Mutating a minibinder against a ParE-like toxin

The target is a ParE-like toxin domain protein from Gammaproteobacteria, belonging to the type II bacterial toxin-antitoxin systems. The site takes in two of its β-strands, the helices beside them and the surrounding loops. The binder is a 94-residue miniprotein with two helices and two strands.

Target sequence: MSDEQNEIDVYESRRFTSALKKLSDSQLKIVEDEIDVIIKTPEIGVAKKGDLSHIRVHKFDVTNSQALLGYCWNETSIEIYLLS

Starting binder: MSEREREEREREIARLEAEIARLSRELIRLAREMGKEGGWLVLAIYEDGEIVAAGFRVIAPPEPGAERAEEYMEEFYRLAERFSDAFLRLEELE

Backbone model:
Amino acid sequence: MSDEQNEIDVYESRRFTSALKKLSDSQLKIVEDEIDVIIKTPEIGVAKKGDLSHIRVHKFDVTNSQALLGYCWNETSIEIYLLS
Amino acid sequence: MSEREREEREREIARLEAEIARLSRELIRLAREMGKEGGWLVLAIYEDGEIVAAGFRVIAPPEPGAERAEEYMEEFYRLAERFSDAFLRLEELE
Repeated sequence: MSDEQNEIDVYESRRFTSALKKLSDSQLKIVEDEIDVIIKTPEIGVAKKGDLSHIRVHKFDVTNSQALLGYCWNETSIEIYLLS
Repeated sequence: MSEREREEREREIARLEAEIARLSRELIRLAREMGKEGGWLVLAIYEDGEIVAAGFRVIAPPEPGAERAEEYMEEFYRLAERFSDAFLRLEELE
């Protein structure tokens, strides 16, 4: 259902693609599932402090490795700026 | 390690925080100009406490066919890459 994101709304750096290619199928699923969670529920990440409070960090395990997603999410550009 | 090295690390952290704040504000301004919902994310994968893979992904880029869409997205990607590099350096120092 939500894994049918074959519209034109995703761009990734070549380094991002290369990072994912190093992962096993099970590790890749973990990473992509966590990205999907962030897209649907951006507030799960821990907001940084001060001027960086619009940036969130989500740390998680990928089997025996750690992974980190740092992100900024703009649901509506005006509302997000007013709340930060 | 020495007191001097700790002070230099704290100064670098402050510089990175200021740079990240500026870059994110520019990215947010570009998103506003495009009228887009979405965001960008940075991924890092660690082995033995070291980053061994990293990159960024942009979600919800501009509508196809918009006259200025390619110009906006090219600037957006360039800034997002700088953001990603600065963010990851900060995470290594923290």

In the starting model, the binder's first strand pairs through its backbone with the target strand from Gln66 to Cys72, and its second strand pairs with the target segment from Asp9 to Ser13. Side chains from both strands reach a hydrophobic surface around target Phe16. The binder's first helix lies against target Leu52 and His54, while its second covers target Tyr11, Ile55 and Leu68 and forms salt bridges with target Arg15 and Lys48.

All structures and binding effects described here are computed, and none has been measured. Each step mutates the best binder so far, called the template, and is judged against it.

1. A60L is predicted to improve binding. Position 60, at the end of the binder's second strand, makes a backbone hydrogen bond with target Asp9 as either alanine or leucine. The larger side chain finds no new partner, and neighbouring binder Pro61 stops packing against Asp9, so the contacts do not account for the gain. Leu60 enters the template.

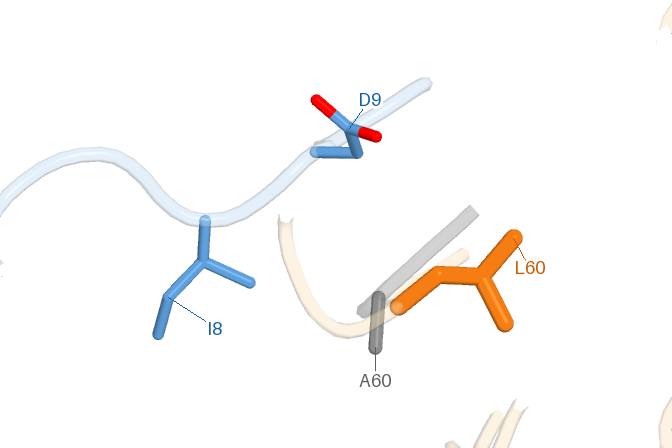
A60L beside target Ile8 and Asp9, with the old side chain in gray, the new one in orange and target residues in blue. Only one of the repeated predictions is pictured each time, with dashes for its possible hydrogen bonds; only those that persist from model to model count as bonds in the text.

2. A21R leaves predicted binding essentially unchanged. Ala21, in the binder's first helix, only grazes target Asp51 and Leu52, whereas arginine reaches Asp51, packs against it and forms a salt bridge. The charges are complementary, but an ion pair on a surface loop may earn little more than it costs to shed water and order a long side chain. The template keeps alanine.

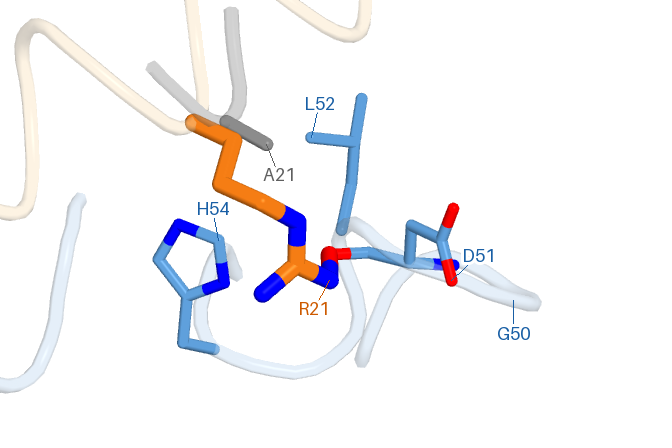
A21R with target Gly50, Asp51, Leu52 and His54.

3. With E17N/L43M/I45A, the modelled interface deteriorates. In the binder's first helix, the shorter Asn17 nearly loses the contact that glutamate makes with target Leu52. On the first strand, Met43 keeps leucine's contacts with target Phe16 and Leu69 but not with Val31, and Ala45 no longer reaches target Leu23 as isoleucine does. Thinner packing is a plausible cause, although the loss cannot be assigned to any one mutation. All three are dropped.

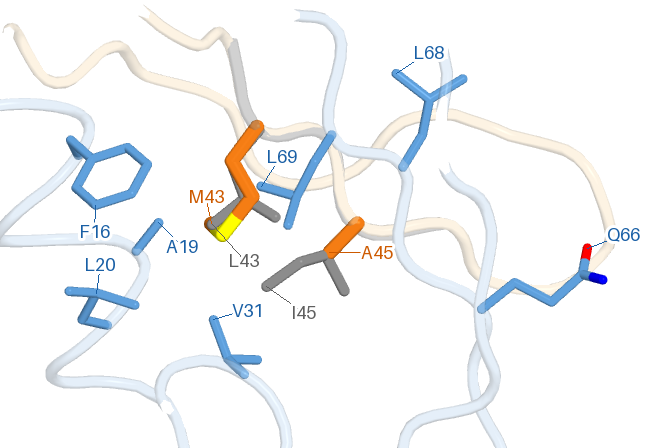
L43M and I45A among target Phe16, Ala19, Leu20, Val31, Gln66, Leu68 and Leu69.

4. V42W is strongly disfavored by the calculation. Val42, in the middle of the binder's first strand, hydrogen-bonds through its backbone to target Gly70. Tryptophan preserves that bond and adds packing against target Ile55, Gly70 and Tyr71, while binder Phe87 shifts from target Leu68 to Ile55. The indole probably crowds a space that the second helix already covers, so its extra contacts may reflect a forced fit. Valine stays.

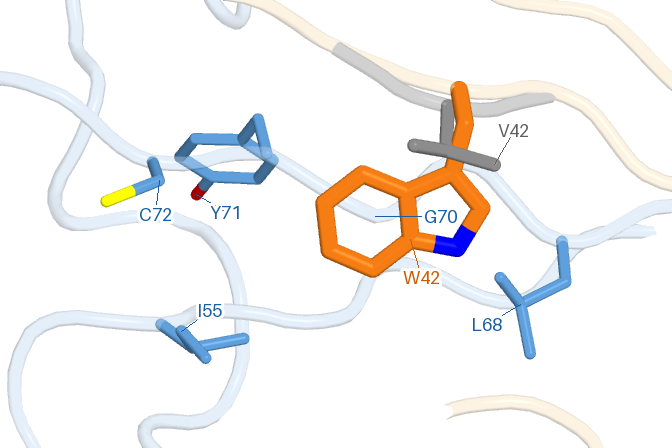
V42W with target Ile55, Leu68, Gly70, Tyr71 and Cys72.

5. The E37R/L41I/E67R variant is predicted to bind more tightly. The clearest change is on the binder's first strand, where Leu41 packs against target Phe16, Ile35 and Tyr71, and isoleucine instead meets Ile38, Leu69, Tyr71 and Trp73. A β-branched residue suits a strand and may fit this hydrophobic patch better. In the binder's loops, position 37 remains at the fringe near target Asn74, and position 67 has no persistent partner before or after. Still, replacing two glutamates with arginines could help against a target rich in acidic residues. The contributions cannot be separated, and all three mutations join the template.

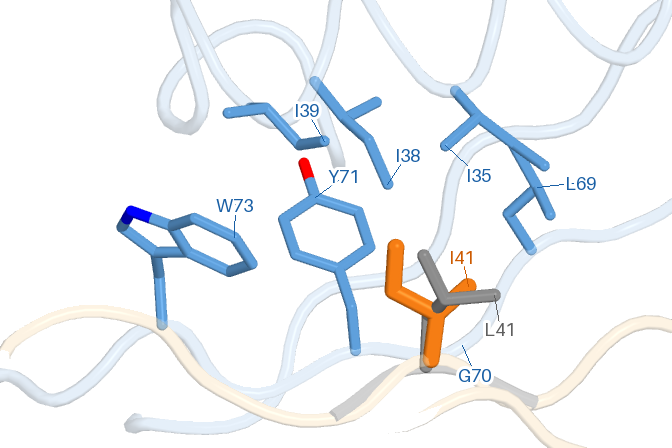
L41I with target Ile35, Ile38, Ile39, Leu69, Gly70, Tyr71 and Trp73.

6. V58Y is predicted to impair binding severely. Position 58, on the binder's second strand, keeps its backbone hydrogen bond with target Tyr11, and the new ring adds no packing against the target. Elsewhere, binder Phe87 picks up target Ile55, which hardly explains so large a loss. Tyrosine may disturb the binder's own packing behind the paired strand. The template retains Val58.

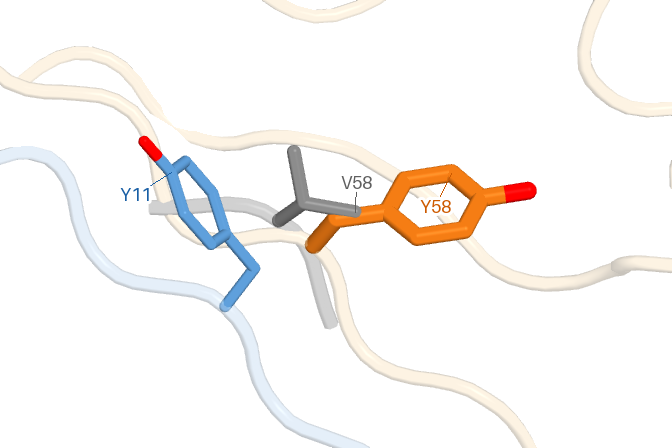
V58Y next to target Tyr11.

7. After E47Q, the modelled interface deteriorates sharply. Glutamate and glutamine, at the end of the binder's first strand, both merely brush target Ser65, and the only other change is that binder Ile41 loses contact with target Ile38. Since the two side chains have nearly the same shape, the negative charge may matter, but the contacts do not show how. Glu47 is kept.

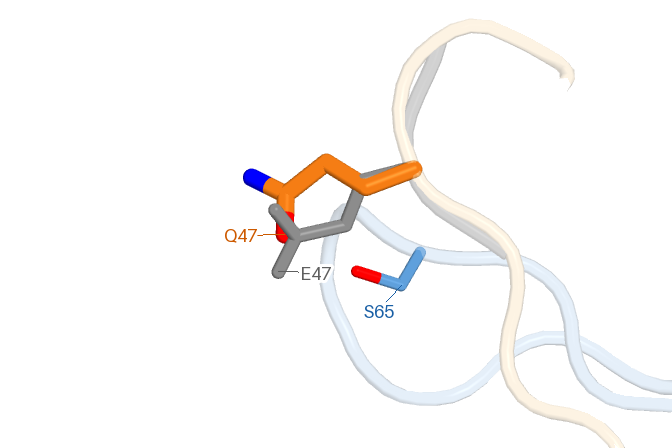
E47Q next to target Ser65.

8. The calculation favors A54G. Position 54, on the binder's second strand, lies only loosely against target Arg15, Phe16 and Ala19, with or without its methyl group. The changes occur elsewhere: binder Ile45 gains target Ala19 and binder Pro62 gains target Asn6, while binder Ile41, Leu43 and Phe87 lose target Ile38, Val31 and Val57, respectively. Glycine may let the strand settle more comfortably against the target helix, though this mixed exchange leaves the reason uncertain. Gly54 is carried forward.

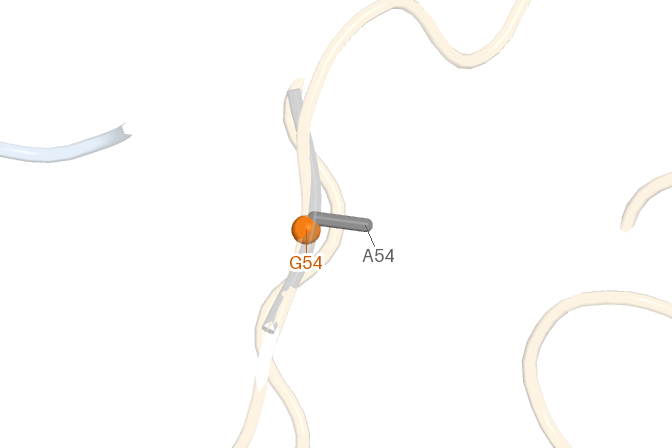
A54G, with no target residue near enough to be drawn.

9. The modelled interface improves with P61T. Pro61, in the loop after the binder's second strand, makes only a glancing contact with target Ile8, whereas threonine packs against it. Binder Pro62 gives up its own contact with Ile8, and binder Ile45 loses target Ala19. Threonine offers a methyl group to the isoleucine and lifts proline's backbone restraint, either of which could help the loop follow the target's N-terminal segment. Thr61 becomes part of the template.

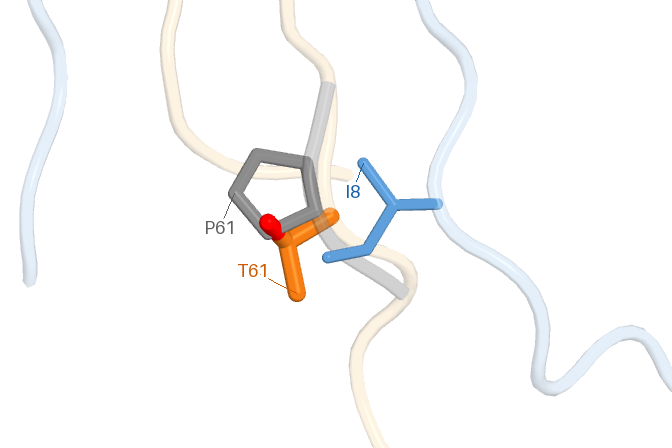
P61T beside target Ile8.

10. The G55F variant is predicted to bind far more weakly. Gly55, on the binder's second strand, sits lightly against target Ser13, Arg15 and Phe16. Phenylalanine packs against target Phe16, Ala19 and Leu20, and new contacts link binder Arg37 to target Glu75 and binder Glu81 to target Arg15. However, binder Phe56 loses a hydrogen bond from its backbone to target Ser13, and binder Tyr46 leaves target Leu68. The ring suits the surface chemically but probably wedges apart chains that need to lie close. Glycine remains.

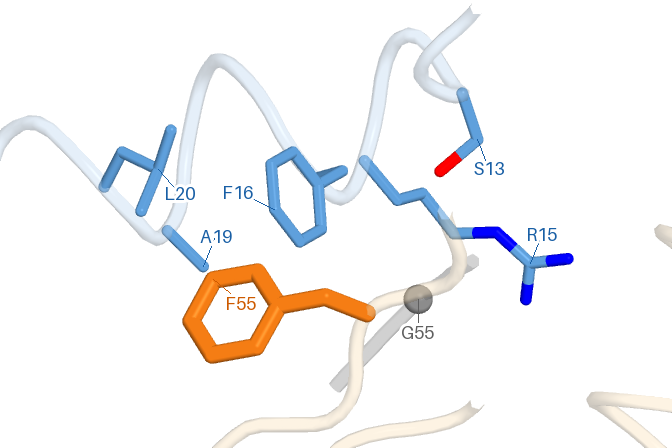
G55F with target Ser13, Arg15, Phe16, Ala19 and Leu20.

11. S24T makes no appreciable difference to predicted binding. Ser24, in the binder's first helix, both hydrogen-bonds to and packs against target His54. Threonine keeps only the packing, while binder Ala21 gains contact with target Asp51 and binder Ile28 with His54. The added packing may offset the missing bond. The template is unchanged.

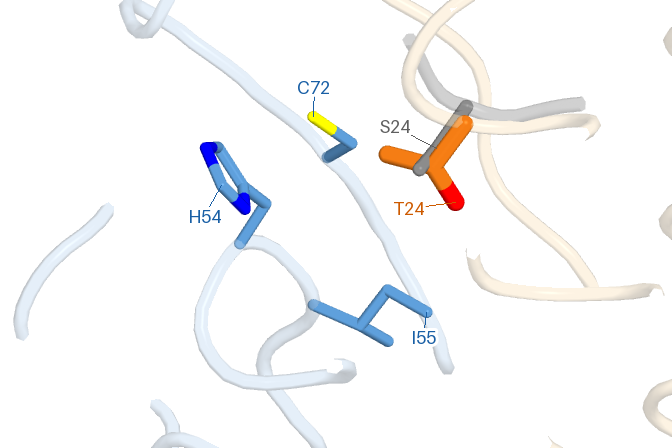
S24T with target His54, Ile55 and Cys72.

12. L43F/I59V/Y77K is disfavored by the calculation. On the binder's first strand, Phe43 keeps leucine's contacts with target Phe16, Val31 and Leu69 and extends to Ala19 and Leu20. Val59 on the second strand still meets target Trp73, and Lys77 in the second helix still meets target Tyr11. No partner is lost, so the cause may lie in the quality of the fit: phenylalanine could overfill its pocket, valine offers less surface, and lysine cannot reproduce an aromatic contact. No single mutation can be blamed, and none is adopted.

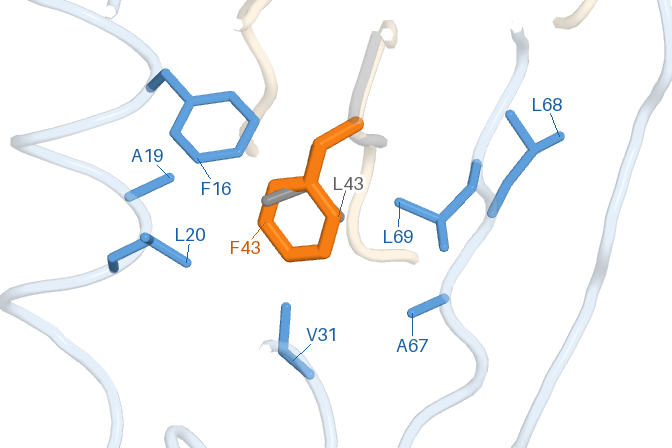
L43F among target Phe16, Ala19, Leu20, Val31, Ala67, Leu68 and Leu69.

13. The calculation is indifferent to A44G. This position on the binder's first strand hydrogen-bonds to target Leu68 through the backbone, which glycine does equally well. Binder Phe87 moves from target Leu68 to Val57, and binder Arg57 stops packing against target Glu12. The methyl group appears to contribute little, and Ala44 stays in the template.

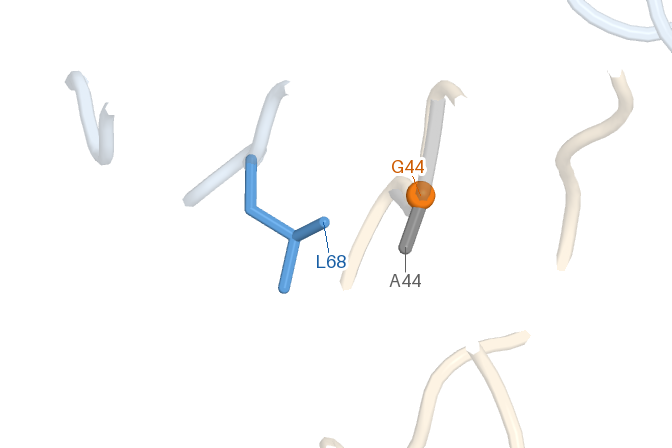
A44G next to target Leu68.

14. K36F/G54A/T61R is predicted to impair binding. Lys36, in the loop before the binder's first strand, hydrogen-bonds to target Gln5 and forms a salt bridge with target Asp9, and phenylalanine can do neither. Ala54 restores the methyl group whose removal is favored in step 8, while Arg61 packs against target Ile8 as threonine does. Binder Arg68 takes up a salt bridge with Asp9 and binder Phe87 gains target Ile55 and Val57, but binder Ile41 loses target Tyr71. Losing the lysine and restoring the alanine are both plausible causes, though this step isolates neither. The set is discarded.

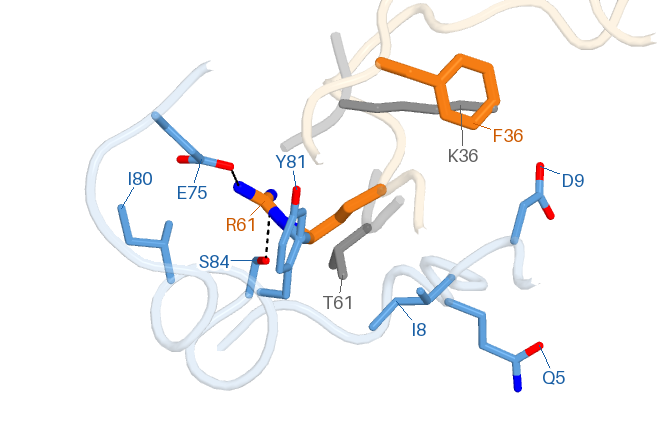
T61R and K36F with target Gln5, Ile8, Asp9, Glu75, Ile80, Tyr81 and Ser84.

15. With R67Y, the modelled interface is about as good as before. In the current template, Arg67 in the binder's long loop forms a salt bridge with target Asp3, while tyrosine only skims target Gln5. This ion pair seems dispensable, perhaps because it involves the probably mobile tip of the target chain. Arg67 is retained.

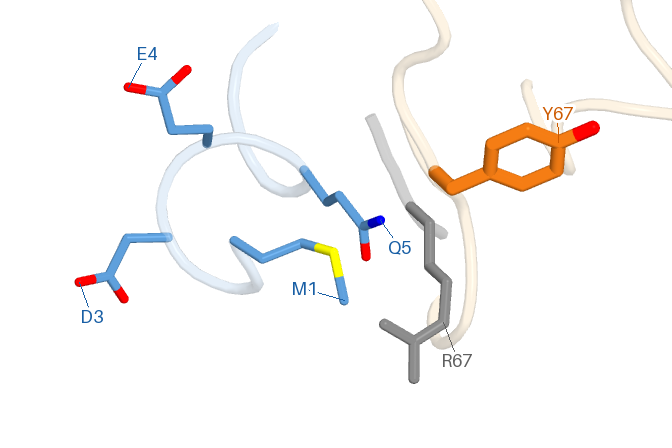
R67Y near target Met1, Asp3, Glu4 and Gln5.

16. G39M neither improves nor impairs predicted binding. Gly39, at the start of the binder's first strand, has little contact with target Cys72 and Trp73, whereas methionine packs against target Ile38, Ile39, Tyr71, Trp73 and Ile78. Binder Lys36 gains a backbone hydrogen bond to target Asn74, and binder Trp40 gains Trp73. In exchange, binder Ile41 loses Tyr71 and Trp73, and binder Ile59 also loses Trp73. Methionine seems largely to take over a surface its neighbours already cover, and the template keeps glycine.

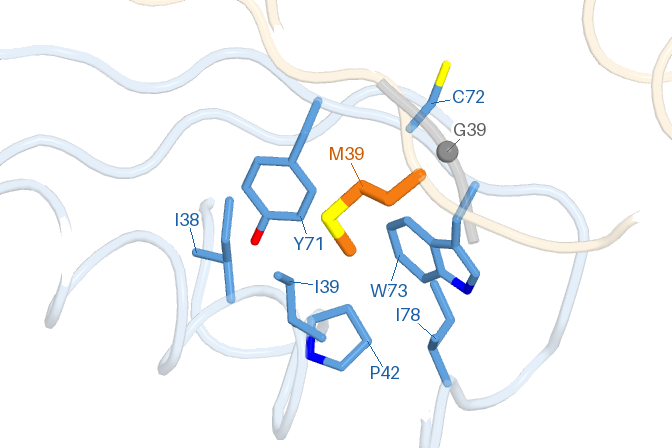
G39M with target Ile38, Ile39, Pro42, Tyr71, Cys72, Trp73 and Ile78.

17. The G38V variant is predicted to bind more weakly. Gly38, just before the binder's first strand, makes a backbone hydrogen bond with target Asn74. Valine loses it and makes only marginal contacts, and binder Ile41 comes away from target Tyr71 and Trp73. The loop may need a backbone conformation that is easy for glycine and awkward for a β-branched residue. The mutation is not kept.

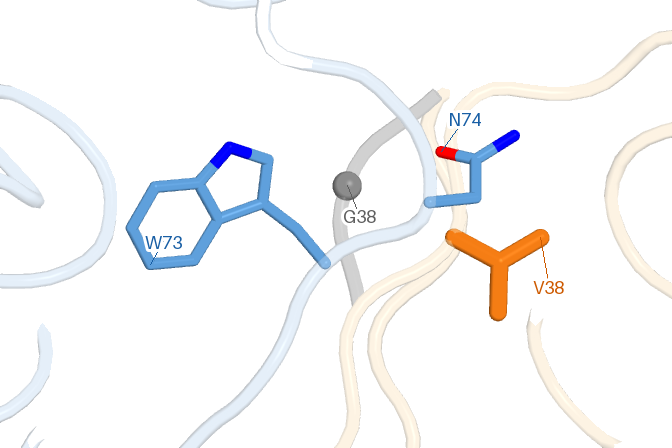
G38V beside target Trp73 and Asn74.

The best design is the template reached at step 9, carrying E37R/L41I/A54G/A60L/P61T/E67R. It is predicted to bind far more tightly than the starting binder, and its interface is modelled with confidence.

Final binder: MSEREREEREREIARLEAEIARLSRELIRLAREMGKRGGWIVLAIYEDGEIVAGGFRVILTPEPGARRAEEYMEEFYRLAERFSDAFLRLEELE

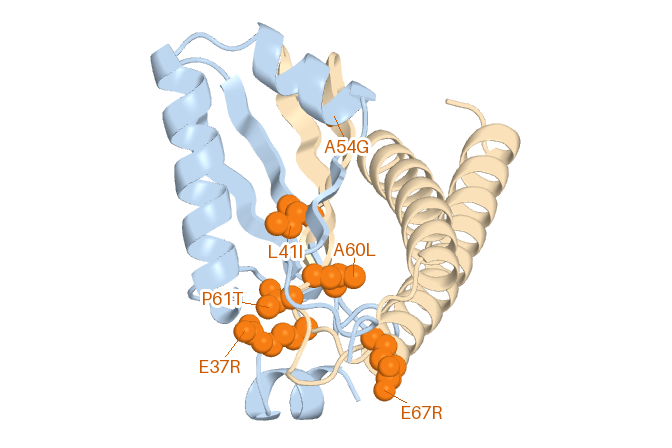
The final complex, with the target in pale blue, the binder in pale orange and side chains that differ from the start as orange spheres.

The predictions favor a binder that pairs its backbone with both target strands, using positions 38, 40, 42, 44 and 46 along target Asn74 to Gln66, and positions 56, 58 and 60 along target Ser13 to Asp9. They favor aliphatic side chains at the hydrophobic centre: binder Ile41 against target Tyr71 and Trp73, Leu43 against target Phe16, Val31 and Leu69, and Ile45 against target Leu23, although these preferences come from combined mutations. Where the fit appears tight, they prefer small residues, with glycine at binder positions 38, 54 and 55 and valine at 42 and 58. Leucine at 60 and threonine at 61 are each favored individually.

Around this centre, the best model pairs binder Lys36 with target Asp9, binder Arg57 with target Glu12 and Glu32, binder Asp85 with target Arg15, and binder Glu91 and Glu94 with target Lys48. The peripheral salt bridges from binder positions 21 and 67 make little computed difference. Above all, the predictions argue against large aromatic residues at binder positions 42, 55 and 58, even where they add contacts, and against exchanging binder Glu47 for glutamine.